Fitting a nanobody to PqqD

A methionine sits midway across the binding site on Coenzyme PQQ synthesis protein D (PqqD) from Beggiatoa, on a strand flanked by acidic and helical patches. Nothing here was measured: the structures and the effects on binding are all computational predictions.

Target sequence, possibly a single domain: MTYPNYPKQIAVLSQQIDQEVVLHDPRTGKVYMLNPTASLIWSLCDGAHSTMDIVDTLQAQFRQTPDSLLITVEKTIAELTEYGLIQSAI

Starting nanobody: QVQLVESGGGLVQAGDSLRLSCAASGRTSSLSAMAWFRQAPGKEREFVAAISLSGGSTYYADSVRGRFTISKDNAKNTVNLRMNSLKSEDTAIYYCAASVGGVRPVSGDYGDWDYWGQGTQVTVSS

The predicted pose of the binder on its target:
């Protein structure tokens, strides 16, 4: 499975709890709990940010090394894609 | 490599309370969340409750909301499930689960959690 160059979230019902988000996928009835970092990445999956754009945005707000943040962002997008929460693209 | 051991199961009467504990050992610093699942005879394993280890946020299945409370004890590296107002339909094997990733399924798809305990039996008689 590949994930899109410009990841874009599907339509979900969301609930913010502190710095975390709970996503309800109305198509499947499945529910997902996102930690604070995953919640921020999710908010940037708007179809207008590449993976590197997301890293650059978060780098300005976080003190992680660029390599560490890239790994986190890629892993998170891959997880979201595997659950079908990111729109399909080539 | 994380090991999870549940305890606190047993036989109780409907309306009683019970407290389950899950002790985590090994490389626990990488864990992002812990959860309880349960499996009743003849049914699929189902989500019960989850807690974020980073922020402490909790999430509950509708069937237990208001009756069950998940909490963590950082000093003992344990997660607890306090079960109040138990009903016969709460009878199940209760499993502790843990995950390292930032995205956690908290419904249905229990196969995506990274670590599982062996389970502890809870039986609620009427």
């Amino acid at each position: 499975m590949t994930y899109p160059n410009y990841p874009k979230q599907i339509a979900v019902l969301s609930q913010q709890i502190d710095q975390e988000v709970v996503l309800h996928d109305p198509r499947t009835g499945k529910v997902y709990m996102l930690n604070p970092t995953a919640s921020l990445i999710w908010s940037l999956c708007d179809g207008a940010h590449s993976t590197m754009d997301i890293v650059d945005t978060l780098q300005a707000q976080f003190r992680q090394t660029p390599d560490s943040l890239l790994i986190t962002v890629e892993k998170t997008i891959a997880e979201l894609t595997e659950y079908g929460l990111i729109q399909s693209a080539i | 490599q994380v090991q999870l051991v549940e305890s606190g199961g047993g036989l109780v009467q409907a309306g009683d309370s019970l407290r389950l504990s899950c002790a985590a050992s090994g490389r626990t610093s990488s864990l992002s969340a812990m959860a309880w699942f349960r499996q009743a005879p003849g049914k699929e394993r189902e989500f019960v409750a989850a807690i974020s280890l980073s922020g402490g946020s909790t999430y509950y299945a509708d069937s237990v909301r208001g009756r069950f409370t998940i909490s963590k004890d950082n000093a003992k590296n344990t997660v607890n499930l306090r079960m109040n107002s138990l009903k016969s339909e709460d009878t199940a094997i209760y499993y502790c689960a843990a995950s390292v990733g930032g995205v956690r399924p908290v419904s249905g798809d229990y196969g995506d959690w990274d670590y599982w305990g062996q389970g502890t039996q809870v039986t609620v008689s009427s």

Numbering runs sequentially along each chain, with no antibody scheme. The nanobody's CDR3 loop pairs backbone to backbone with target V31, M33 and N35, while CDR2 reaches target E20 and V22. Edits are always to the binder, and each round builds on the running best, initially the starting design.

Round 1. S107D changes a CDR3 serine that rests against target K30 and V31 and hydrogen-bonds to the V31 backbone. The predicted effect on binding is negative. The complex has no reliable pose. Despite the nearby lysine, aspartate may be a poor substitute for a hydroxyl that can donate a hydrogen bond.

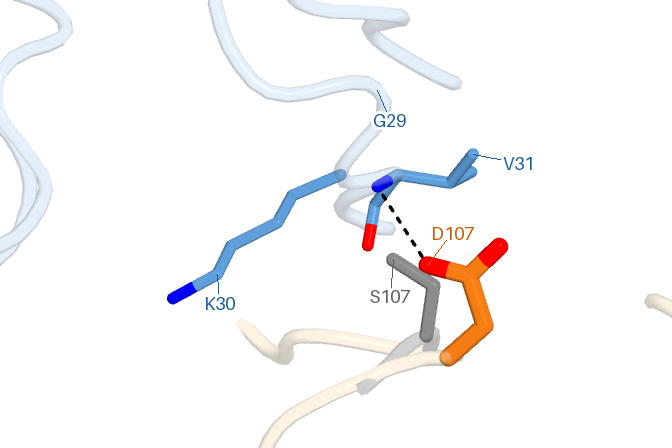
S107D beside target G29, K30 and V31, with the old side chain gray, the new one orange and target residues blue. Only one of the repeated predictions is pictured each time, with dashes for its possible hydrogen bonds; the discussion ignores those that don't recur across predictions.

Round 2. S57K lengthens a CDR2 residue that only grazes target I17, D18, E20 and M33. Scoring places its predicted binding below the running best. No convincing arrangement emerges. Lysine complements the acids in charge, but perhaps needs too much room.

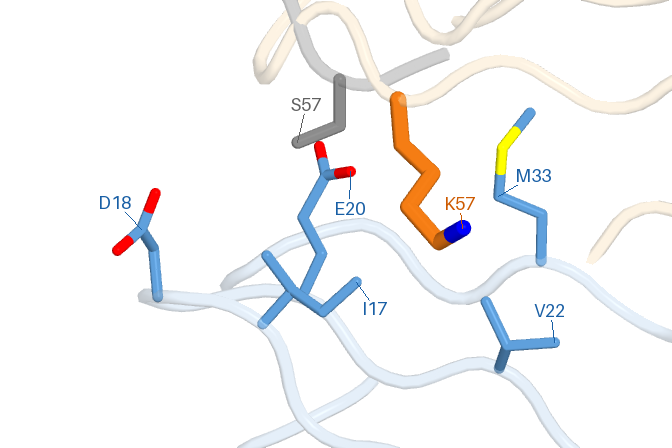
S57K near target I17, D18, E20 and M33.

Round 3. G102H+R104K+S107N alters the residues that bond to the backbone of target N35, M33 and V31, respectively. Should these edits be adopted, the target is expected to be held more weakly. The pose becomes uncertain, and no single edit can be blamed.

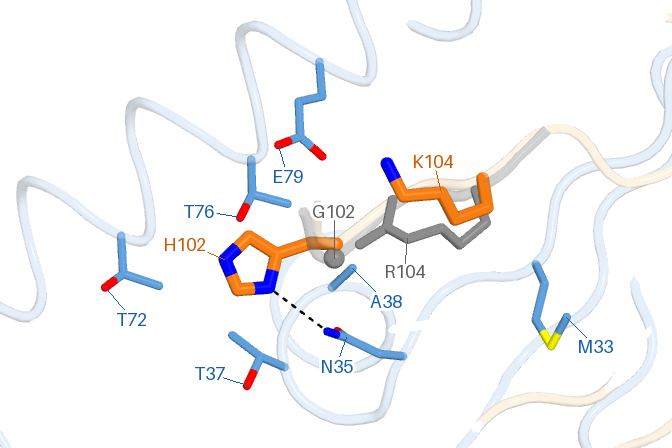
G102H+R104K with target M33, N35, T37 and E79.

Round 4. Y59A removes a CDR2 ring that lies on target V22 and V31. The modelled effect on binding is strongly negative. The binder finds no dependable placement, probably because a methyl group cannot cover this hydrophobic patch.

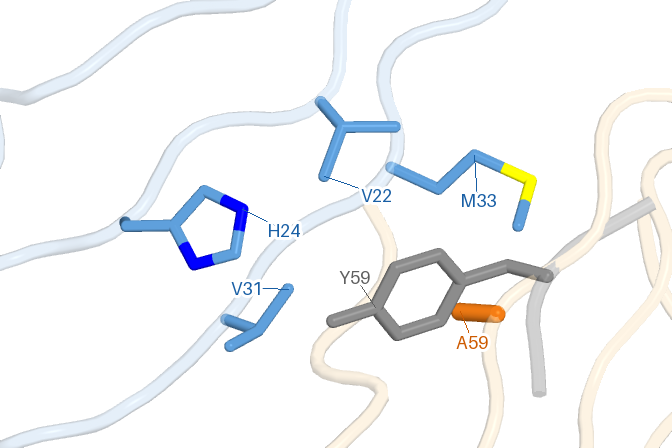
Y59A near target V22, H24, V31 and M33.

Round 5. G101N+S107T+D109K changes a glycine that brushes target E79, the serine bonded to V31, and an aspartate salt-bridged to K30. Predicted binding falls below the running best. The pose is unresolved. Putting lysine opposite K30 is a plausible cause, though it is never tested alone.

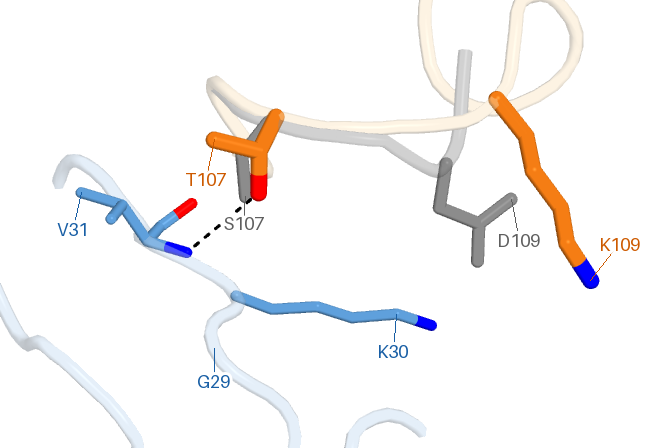
S107T+D109K beside target G29, K30 and V31.

Round 6. P105F replaces a proline nestled against target Y32 and Y83. With this edit, the target is predicted to be held more weakly. There is no trustworthy pose to inspect. Proline's compact ring may both fit the tyrosines and fix the loop's shape.

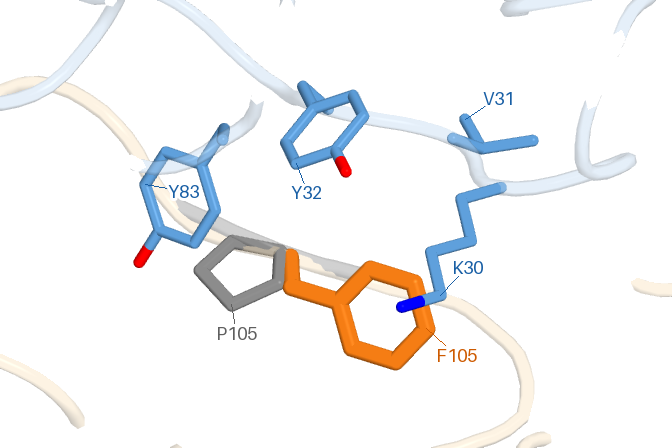
P105F with target Y32 and Y83.

Round 7. Y59T returns to the tyrosine covering target V22 and V31. The computed effect on binding is negative. Again the placement is uncertain. Together with alanine, threonine suggests that small side chains lack the reach for this patch.

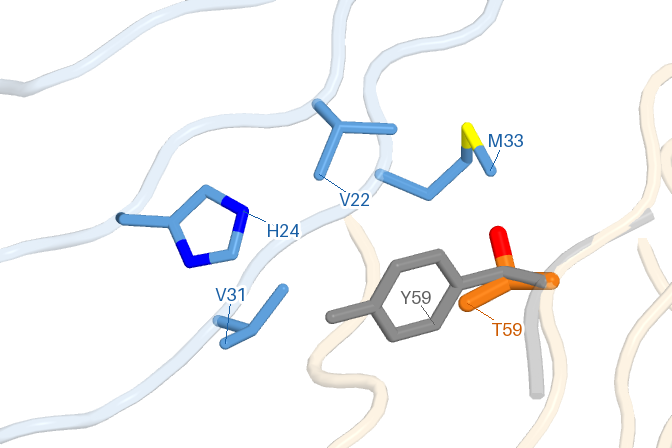
Y59T near target V22, H24, V31 and M33.

Round 8. V103M+P105I+D112W changes the valine tucked among target Y32, L34, E79, L80 and Y83, the proline on Y32 and Y83, and an aspartate against Y83. Scoring puts predicted binding far below the running best. No clear pose survives. All three replacements are larger, so crowding around Y83 is possible, but their effects cannot be separated.

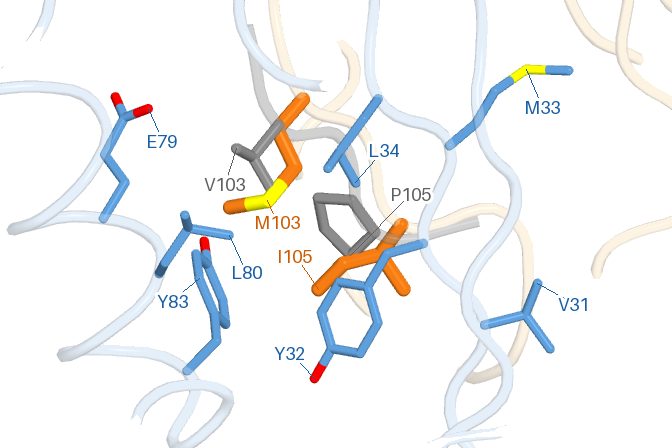
V103M+P105I among target Y32, L34, L80 and Y83.

Round 9. A50G trims a CDR2 residue in glancing contact with target M33. Should it be adopted, the predicted hold on the target will be weaker. G50 makes no lasting contact, although binder V103 gains a backbone hydrogen bond to target E79 and binder R104 a salt bridge to E20. Those gains do not explain the result, and the design is still unchanged.

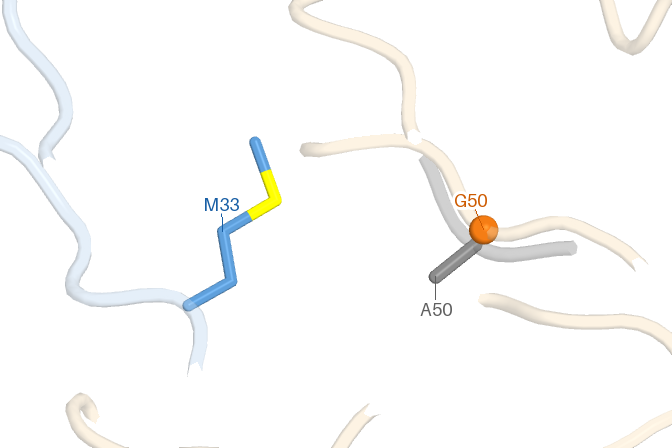
A50G beside target M33.

Round 10. R104L replaces an arginine whose backbone pairs with target M33. The predicted effect on binding is strongly positive, making this the running best. The pairing persists, and binder S57 now settles against target E20 with side-chain and backbone hydrogen bonds. Leucine shows no new contact of its own, but a nonpolar residue may suit the methionine's surroundings and let CDR2 sit closer.

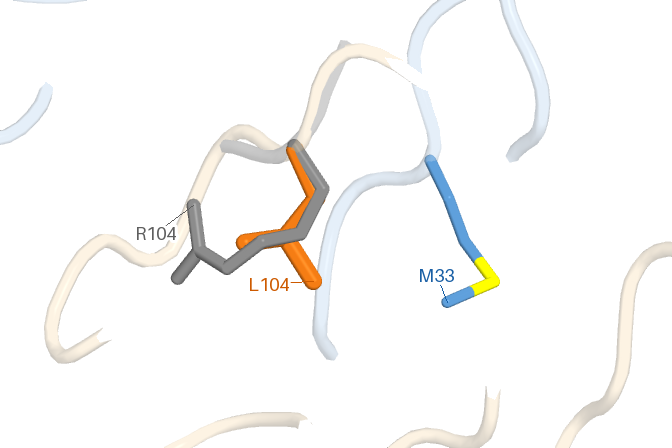
R104L beside target M33.

Round 11. S107F revisits the serine that touches target K30 and bonds to V31. Its predicted binding lands far below the running best. The ring still touches V31 but loses the hydrogen bond and K30. CDR2 contacts also shift: binder S52 and Y59 meet target M33 and binder S54 bonds to E20, while Y59 leaves V31 and S57 loses part of its hold on E20. The site seems to need serine's small size and hydroxyl.

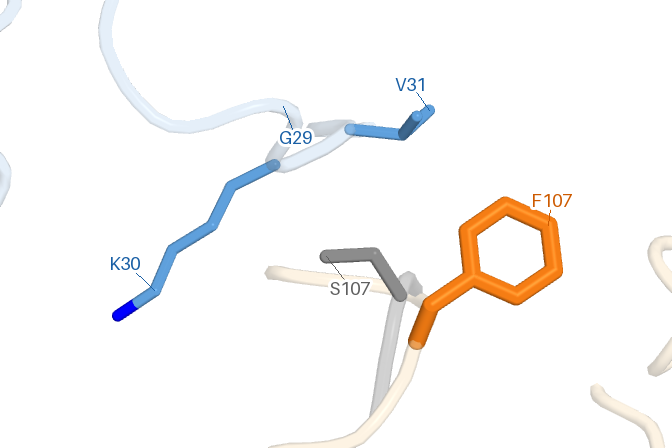
S107F beside target G29, K30 and V31.

Round 12. G56Y+G102F+L104F changes a glycine skimming target E20, another whose backbone bonds to N35 and E79, and the leucine paired with M33. With these edits, the target is expected to be held more tightly, and all three are carried forward. The backbone bonds remain, and binder V103 adds one to E79. F102 spreads over target N35, T37, T72, K75 and E79, F104 lies on M33 and N35, and Y56 scarcely reaches E20. Added CDR3 packing is the likely reason, though no edit is isolated.

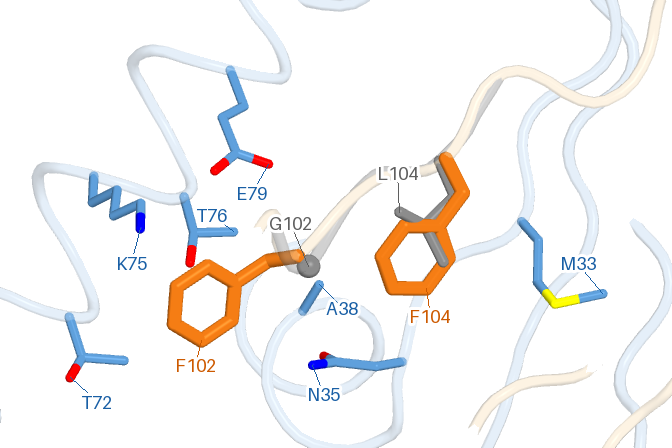
G102F+L104F with target M33, N35, T72, K75 and E79.

Round 13. S57N+G101R+P105E alters the serine bonded to target I17 and E20, a glycine grazing N35 and E79, and the proline on Y32 and Y83. The modelled effect on binding is negative. R101 gains a salt bridge to target E82 and a hydrogen bond to Y83. However, N57 keeps only part of serine's hydrogen bonding, E105 trades Y83 for K30, and binder V103 comes off Y32. These losses may outweigh the new polar contacts.

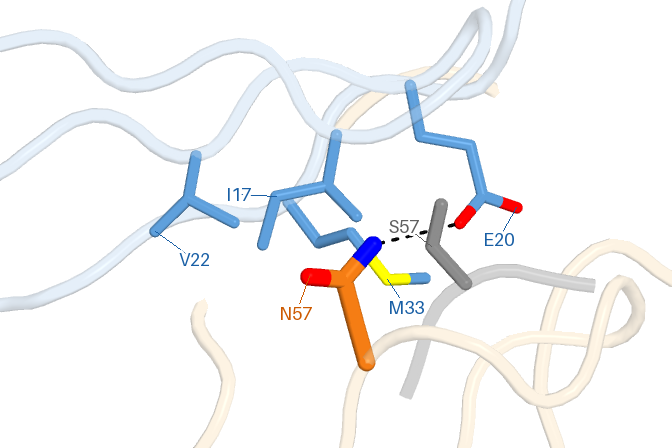
S57N near target I17, E20, V22 and M33.

Round 14. G55Y adds a ring to a glycine whose backbone bonds to target E20. Scoring places predicted binding far below the running best. Y55 reaches target Q19 and P36, but the backbone bonds from binder positions 55 and 57 to E20 disappear, as does S57's packing on I17. Glycine probably permits the turn that cradles E20.

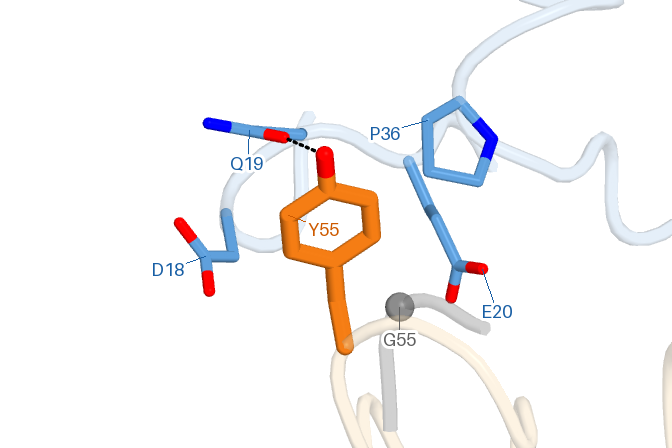
G55Y near target Q19, E20 and P36.

Round 15. F102R replaces the ring lying across target N35, T37, T72, K75 and E79. Should it be adopted, the target is predicted to be held more tightly, so it joins the running best. R102 keeps the backbone bonds, packs against N35, T37 and T76, and forms a salt bridge with E79. That charge pairing likely suits this polar surface better than a ring does.

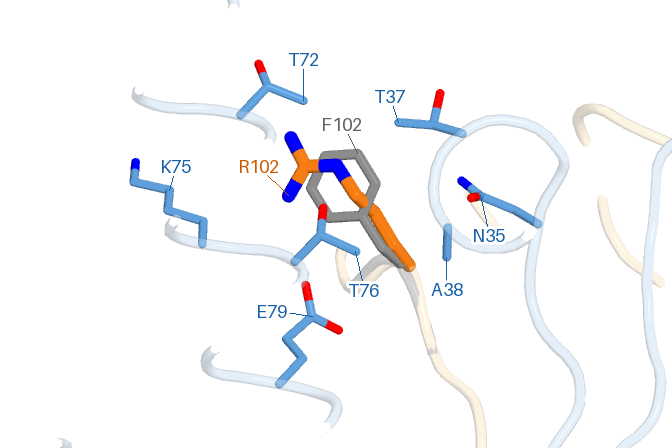
F102R with target N35, T37, T76 and E79.

Round 16. S57D changes the serine that touches target I17 and hydrogen-bonds to E20. The computed effect on binding is strongly negative. D57 still touches both, but loses the hydrogen bonds and brings negative charge close to target D18 and E20. Binder G55 also loses its bond to E20, and V103 its packing on E79. Repulsion is the likely cause, and lysine's earlier result suggests that size matters too.

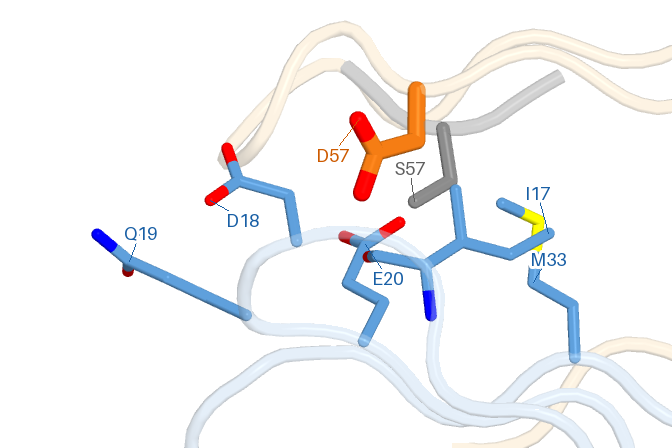
S57D near target I17, D18 and E20.

The overall best comes from round 15 and differs from the start by G56Y+G102R+R104F. Its interface is confidently modelled, and its predicted binding is far better than the starting design's.

Final sequence: QVQLVESGGGLVQAGDSLRLSCAASGRTSSLSAMAWFRQAPGKEREFVAAISLSGYSTYYADSVRGRFTISKDNAKNTVNLRMNSLKSEDTAIYYCAASVGRVFPVSGDYGDWDYWGQGTQVTVSS

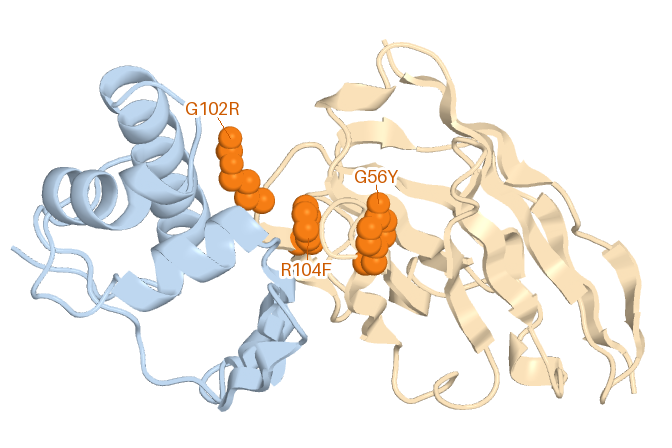
The final complex, with the target pale blue, the binder pale orange and the side chains that differ from the start as orange spheres.

The predictions favor a CDR3 whose positions 102, 104 and 106 pair with the backbone of target N35, M33 and V31. On that frame, they favor arginine at binder 102 facing target E79 and a hydrophobic residue at 104 beside M33. Compact V103 and P105 fit against target Y32 and Y83, S107 supplies a small hydroxyl to V31, and D109 complements K30, although 103 and 109 were changed only in combinations. In CDR2, the predictions favor keeping G55 and S57 around target E20, and Y59's ring over V22 and V31. They argue against bulk at binder 55, 57, 105 or 107, acids at 57 or 107, and shrinking 50 or 59.